# Design review: a minibinder for a PatA-like N-terminal domain-containing protein

The target is a PatA-like N-terminal domain-containing protein from Leptolyngbyaceae.

Target sequence: MNPEMTKLTHDLMALSQQRATGELVVRYKNEAVPAWKLYFYMGRLVYATGGSHSVRRWYRAIKQHCPDLLNSSWLNNANATEQPWEVDLLNQMVAQNLITTAQAKLITQSIVQEVMFALIEETVPDQSVETQCQNCPT

Starting binder: MTEKEILAVLLLFLFEGKISFREFVEAMQAFGAGEEDNEDVRRILEEAKRFYKEKGRKYREYFS

All structures here are computer models, and every effect on binding is predicted from them rather than measured.

1. Changing tyrosine 62 to leucine, in the binder's third helix, makes computed binding go up. Both side chains rest against target Arg60, and binder Glu5 gains a contact with target Ile120. A smaller nonpolar group appears sufficient beside the arginine, though the contacts do not clearly explain the gain. This design becomes the incumbent, on which further changes are made.

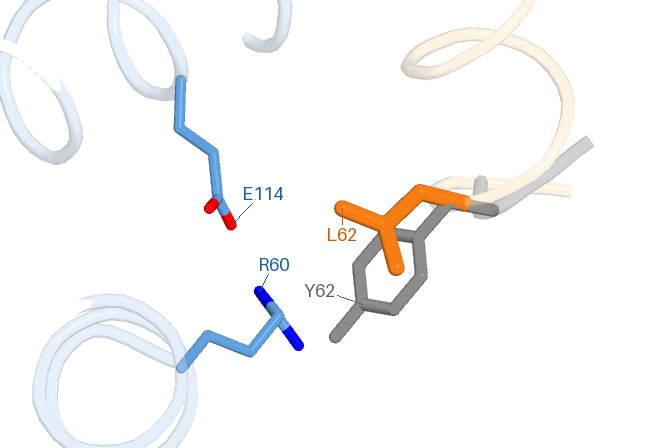
Tyrosine 62 (old side chain, gray) to leucine (new, orange), with target Arg60 and Glu114 in blue. Only one of the repeated predictions is pictured each time, with dashes for its possible hydrogen bonds; some don't hold up in repeat predictions, and the text doesn't count them.

2. Phenylalanine 15 to methionine in the first helix, together with phenylalanine 63 to leucine in the third, underperforms the incumbent in silico. Phe15 had covered target Leu45, Val46, Thr108, Gln109 and Val112, while Phe63 lay against target Glu114, Phe117, Ala118 and Glu121. The new design cannot be placed reliably on the target. Both replacements are hydrophobic, so ring shape probably matters at one site or both.

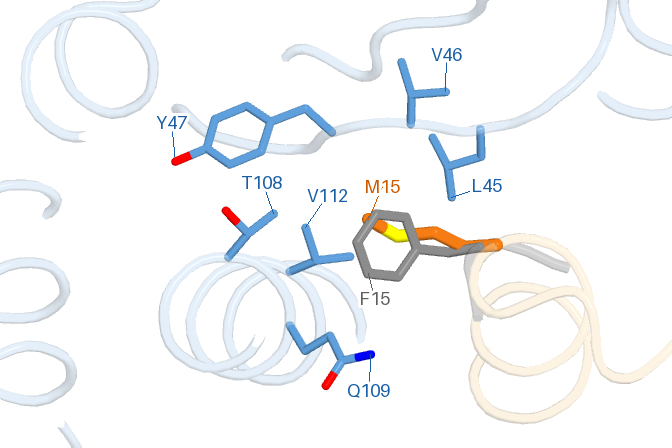
Phenylalanine 15 to methionine, with target Leu45, Val46, Thr108, Gln109 and Val112.

3. With leucine 7 changed to alanine in the first helix, the design is predicted to bind far more weakly. Leu7 had nestled against target Leu8 and Leu12, and without it no dependable binding arrangement emerges. Alanine's methyl group is presumably too short to reach these hydrophobic partners.

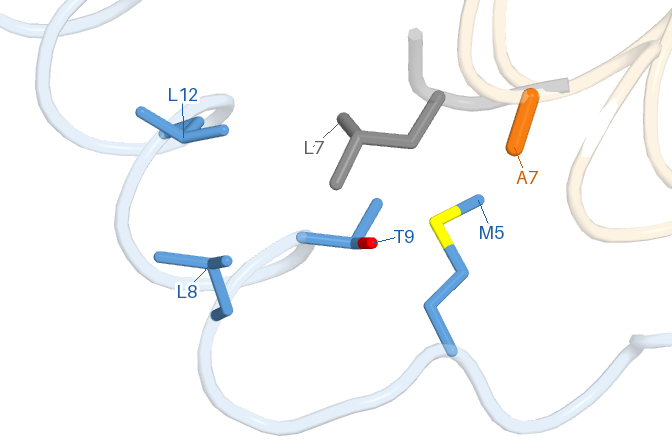
Leucine 7 to alanine, with target Met5, Leu8, Thr9 and Leu12.

4. This design combines glutamate 3 to leucine, early in the first helix, with leucine 62 to lysine, and computed binding goes down. Glu3 had grazed target Met5, Thr6 and Thr9, whereas Leu3 finds no consistent partner. Lys62 only brushes target Arg60, Gln64 and Glu114, possibly because the arginine repels it. Binder Tyr59 also loses its hydrogen bond to target Gln113. Either change could be responsible.

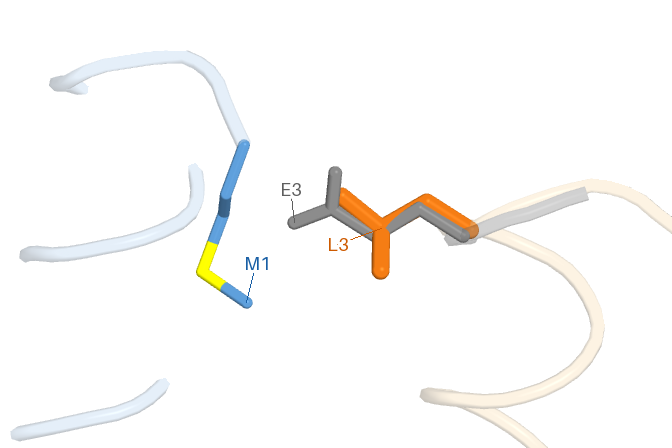
Glutamate 3 to leucine near target Met1, with the old binder superimposed on the new pose.

5. Leucine 12 to histidine, in the binder's first helix, underperforms by a wide margin in silico. The leucine had sat against target Val112, Gln113 and Met116, and the histidine design has no trustworthy placement. A polar, rigid ring is probably a poor match for this largely nonpolar face of a target helix.

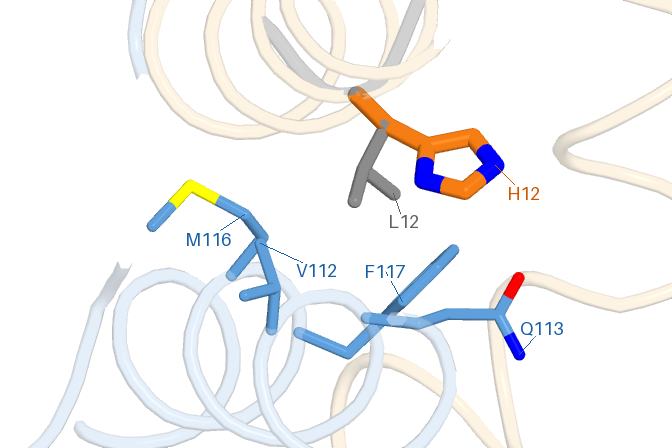
Leucine 12 to histidine, overlaid on the earlier design's pose, with target Val112, Gln113, Met116 and Phe117.

6. Glutamate 5 to valine, in the first helix, leaves computed binding about level. Glu5 had leaned on target Ile120, while Val5 only skims target Phe117. The binder shifts: its Lys4 gains a hydrogen bond to the backbone of target Glu121, but its Ala8, Leu12 and Phe15 lose target Met116, Val112 and Val46, respectively. Gains and losses may cancel, and the incumbent stays.

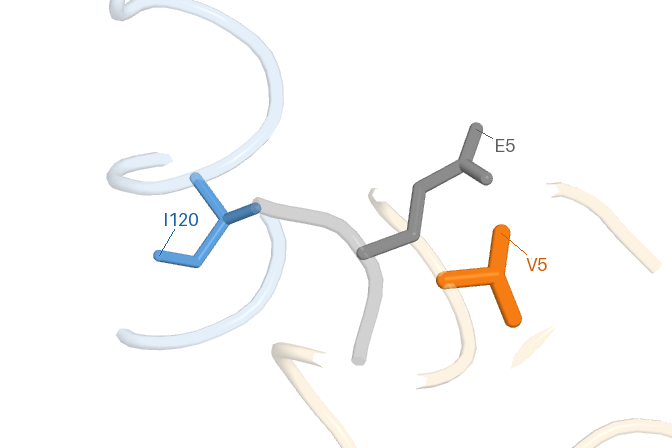
Glutamate 5 to valine, with target Ile120.

7. When phenylalanine 51 in the third helix is changed to alanine, computed binding goes down sharply. Phe51 had met target Phe117 ring to ring, and the complex becomes uncertain without it. That aromatic pairing likely anchors the helix, although the ring could also support the binder's own fold.

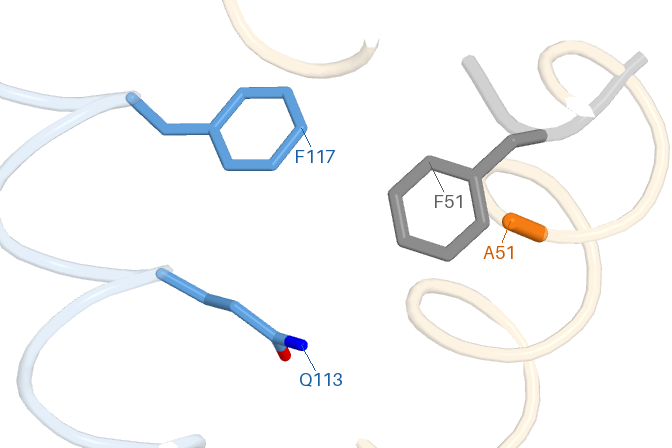
Phenylalanine 51 to alanine, with target Gln113 and Phe117.

8. The design with glutamate 3 changed to lysine is predicted to bind more weakly. Light contacts with target Met5, Thr6 and Thr9 give way to a faint one with target Met1. Glutamate can accept hydrogen bonds from threonine hydroxyls, which neither lysine nor the leucine of design 4 can do with its side chain. That may favor it, though no such bond appears in the incumbent.

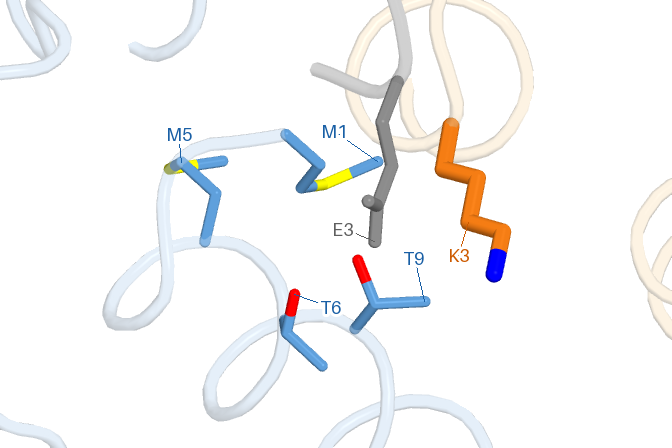
Glutamate 3 to lysine, with target Met1, Met5, Thr6 and Thr9.

9. Pairing lysine 4 to tyrosine in the first helix with phenylalanine 21 to tyrosine in the second gives a design that underperforms in silico. Lys4 had hydrogen-bonded to the backbone of target Ile120, whereas Tyr4 lies against target Met5. Tyr21 keeps target Met13 and Gln17 but loses Ser16. The binder moves, separating its Ala8 and Leu12 from target Met116 and Val112. The new contacts apparently do not compensate, and neither change can be singled out.

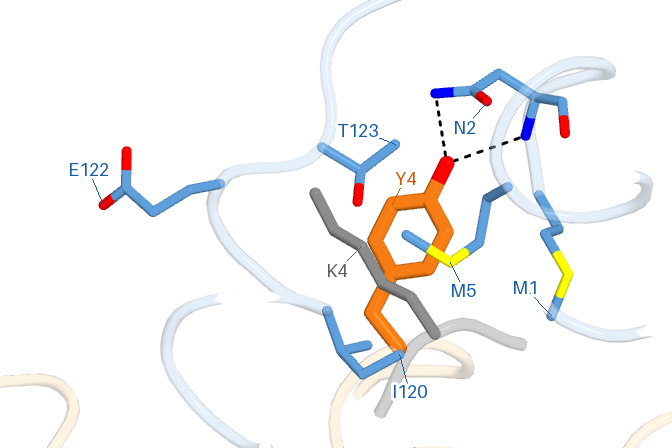
Lysine 4 to tyrosine, with target Met1, Met5, Ile120 and Thr123.

10. Phenylalanine 21 to leucine yields a design predicted to bind more tightly. The ring had touched target Met13, Ser16 and Gln17; the leucine keeps Ser16 and reaches Arg19 in the adjoining target loop. A smaller nonpolar side chain may settle more easily where this target helix ends. The new incumbent carries Leu21 and Leu62.

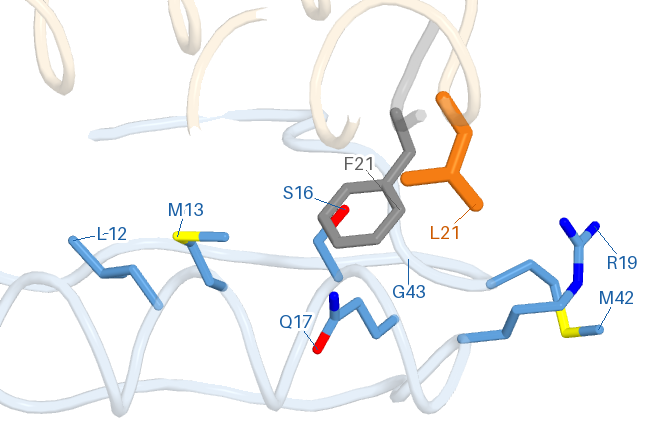
Phenylalanine 21 to leucine, with target Met13, Ser16, Gln17 and Arg19.

11. Leucine 11 to phenylalanine, in the first helix, roughly ties with the incumbent in silico. Leu11 had contacted target Leu12, and the ring adds target Thr9, Met13, Met116 and Ile120. However, the binder shifts, its Glu5 leaving target Ile120 and its Leu7 leaving target Thr9. The extra bulk seems to rearrange the interface without improving it, and the change is not kept.

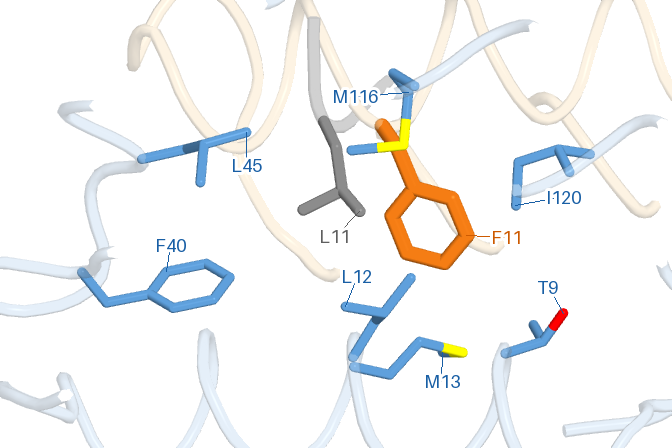
Leucine 11 to phenylalanine, with target Thr9, Leu12, Met13, Met116 and Ile120.

12. Arginine 60 to leucine and phenylalanine 63 to aspartate, both in the binder's third helix, send computed binding steeply down. Binder position 60 only grazes target Glu121 before and after. Phe63 had spanned target Glu114, Phe117, Ala118 and Glu121, but Asp63 retains just a glancing contact with Glu121. Losing the ring and placing a negative charge near glutamates is the likelier cause, though it is not tested alone.

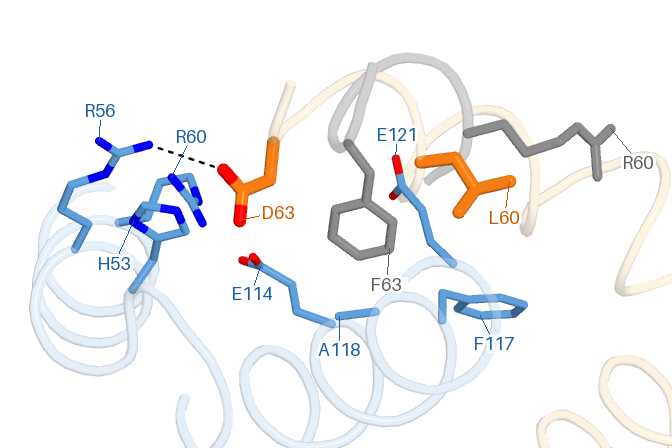
Phenylalanine 63 to aspartate and arginine 60 to leucine, with target Glu114, Phe117, Ala118 and Glu121.

13. Changing phenylalanine 63 to tyrosine gives a design predicted to bind much more weakly. Tyr63 hydrogen-bonds to target Glu114 and reaches target His53 and Glu122, but leaves Phe117 and Glu121. Binder Arg60 gains a salt bridge with target Glu121, while binder Phe15 loses target Thr108. The hydroxyl may draw the ring out of a better position, at a cost the new polar contacts do not repay.

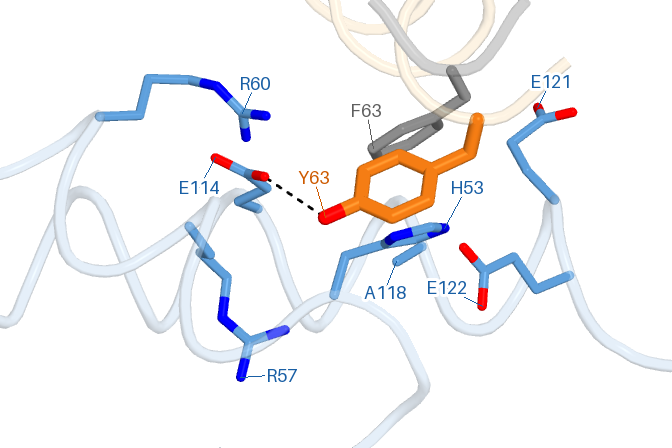
Phenylalanine 63 to tyrosine, with target His53, Glu114, Ala118, Glu121 and Glu122.

14. With binder leucine 12 changed to threonine and arginine 60 to histidine, the design heavily underperforms in silico. Thr12 keeps target Gln113 but loses Val112, and His60 hydrogen-bonds to target Glu121. The binder shifts, and its Leu7 parts from target Thr9 and Leu12. The changes are not separated, but design 5 also suggests that binder position 12 needs a nonpolar side chain.

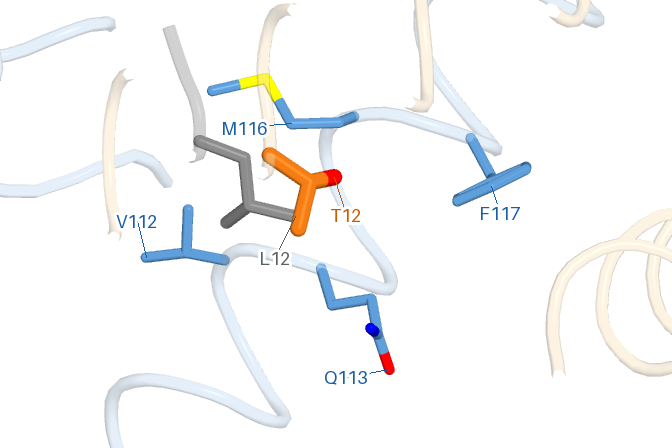
Leucine 12 to threonine, with target Val112, Gln113, Met116 and Phe117.

15. Leucine 62 to tyrosine restores the starting residue, and computed binding goes down. The tyrosine keeps target Arg60 and adds target Glu114, while binder Arg60 settles against target Glu121. These added contacts do not explain the decline, but its direction agrees with design 1.

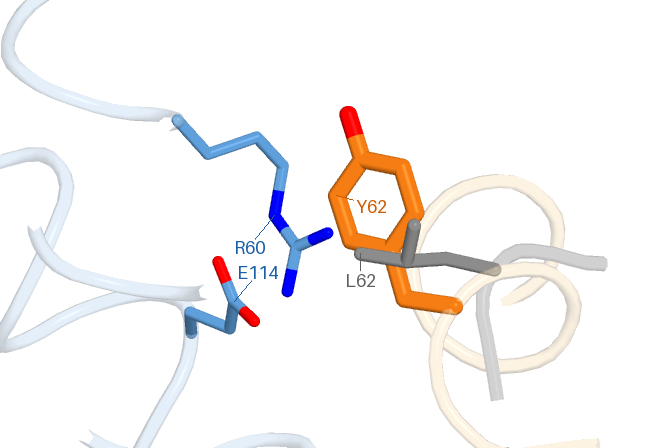
Leucine 62 to tyrosine, with target Arg60 and Glu114.

16. A design with glutamate 16 to leucine in the first helix and tyrosine 59 to methionine in the third is predicted to bind far more weakly. Leu16 sits against target Gln109, which Glu16 had only brushed. Met59 keeps target Glu114 and Phe117 but loses Gln113, hydrogen bond included, and binder Leu7 loses target Thr9 and Leu12. The missing tyrosine hydroxyl is a plausible cause, though Leu16 may contribute.

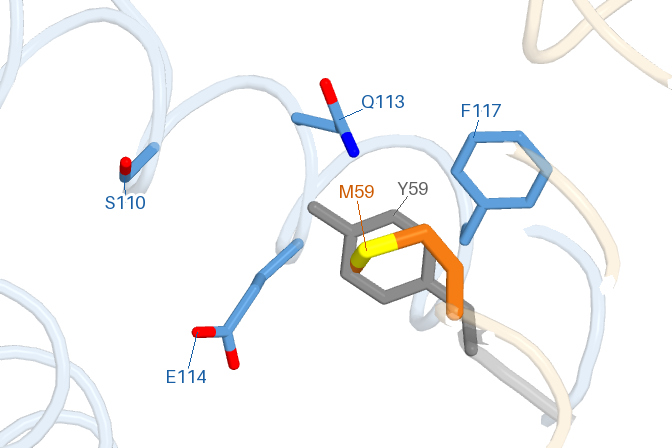
Tyrosine 59 to methionine, with target Ser110, Gln113, Glu114 and Phe117.

17. Leucine 21 to proline, together with leucine 62 to tyrosine, outperforms the incumbent in silico. Pro21 keeps target Ser16 and Arg19 and adds Gly43 and Arg44. Tyr62 stays against target Arg60 and hydrogen-bonds to it, while binder Glu3 gains hydrogen bonds to target Thr6 and binder Lys4 releases target Ile120. Since the tyrosine alone is unfavorable in design 15, the proline appears to make the difference. Its compact ring may fit the target loops while steadying the start of the second helix. Both changes pass into the new incumbent.

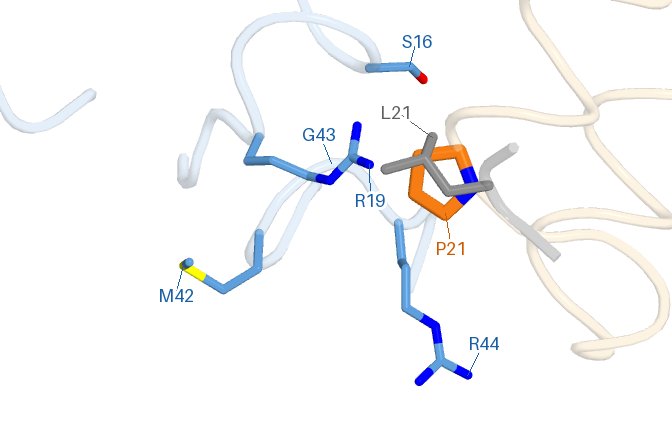
Leucine 21 to proline, with target Ser16, Arg19, Met42, Gly43 and Arg44.

18. On changing glutamate 5 to aspartate and leucine 11 to phenylalanine, computed binding goes down a long way. The shorter Asp5 loses target Ile120. Phe11 keeps target Leu12 and Met116 and extends to Phe40 and Leu45, while binder Glu3 loses its hydrogen bond to the side chain of target Thr6. Phe11 is about neutral in design 11, so the cost may come from the aspartate, the combination, or a poorer fit of the ring once Pro21 is present.

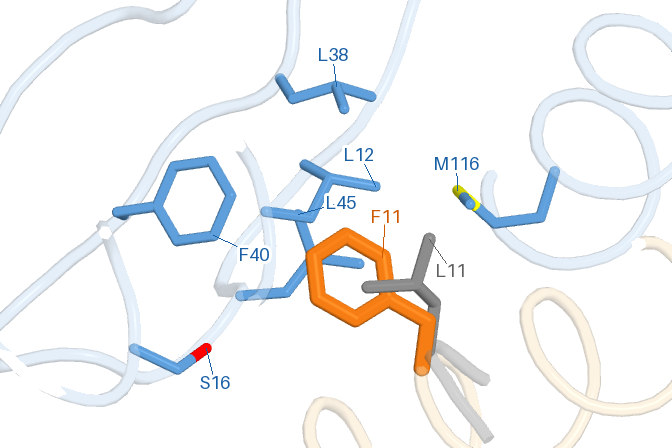
Leucine 11 to phenylalanine, with target Leu12, Phe40, Leu45 and Met116.

The best design overall is design 17: MTEKEILAVLLLFLFEGKISPREFVEAMQAFGAGEEDNEDVRRILEEAKRFYKEKGRKYREYFS

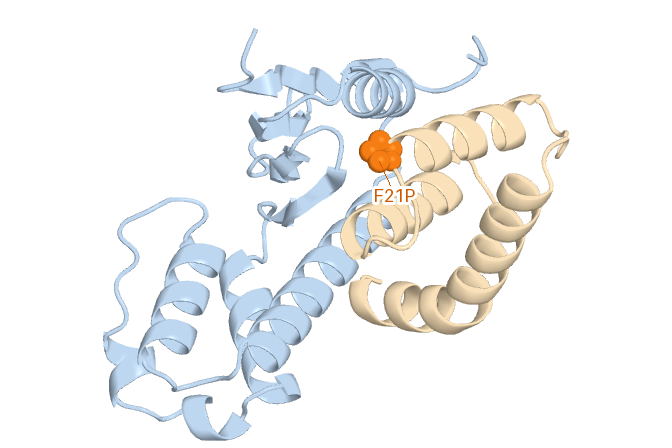
The final complex, with the target pale blue, the binder pale orange and the side chain that differs from the start, Pro21, as orange spheres.

This design is predicted to bind far more tightly than the starting binder. Because position 62 returns to tyrosine, its only net change is phenylalanine 21 to proline.

The predictions favor a first helix with a substantial hydrophobic face: Leu7 against target Leu8 and Leu12, leucine at binder position 12 near target Gln113, and probably the ring of Phe15 over target Leu45, Val46 and Val112. Glutamate is preferred at position 3, where it finally hydrogen-bonds to target Thr6 and Thr9. At position 21 they favor a compact nonpolar residue, with proline the best of those tried, beside target Ser16, Arg19, Gly43 and Arg44. The third helix does best with aromatics: Phe51 against target Phe117, Phe63 by target Glu114 and Ala118, and, on less direct evidence, Tyr59 bonded to target Gln113. At position 62, leucine beats tyrosine in the direct comparisons but remains untested alongside Pro21.

The predictions argue against trimming binder Leu7 or Phe51 to alanine and against polar groups at binder positions 12 or 63, and they show no benefit from extra bulk at position 11. A new hydrogen bond or salt bridge is not expected to make up for disturbing the main hydrophobic contacts.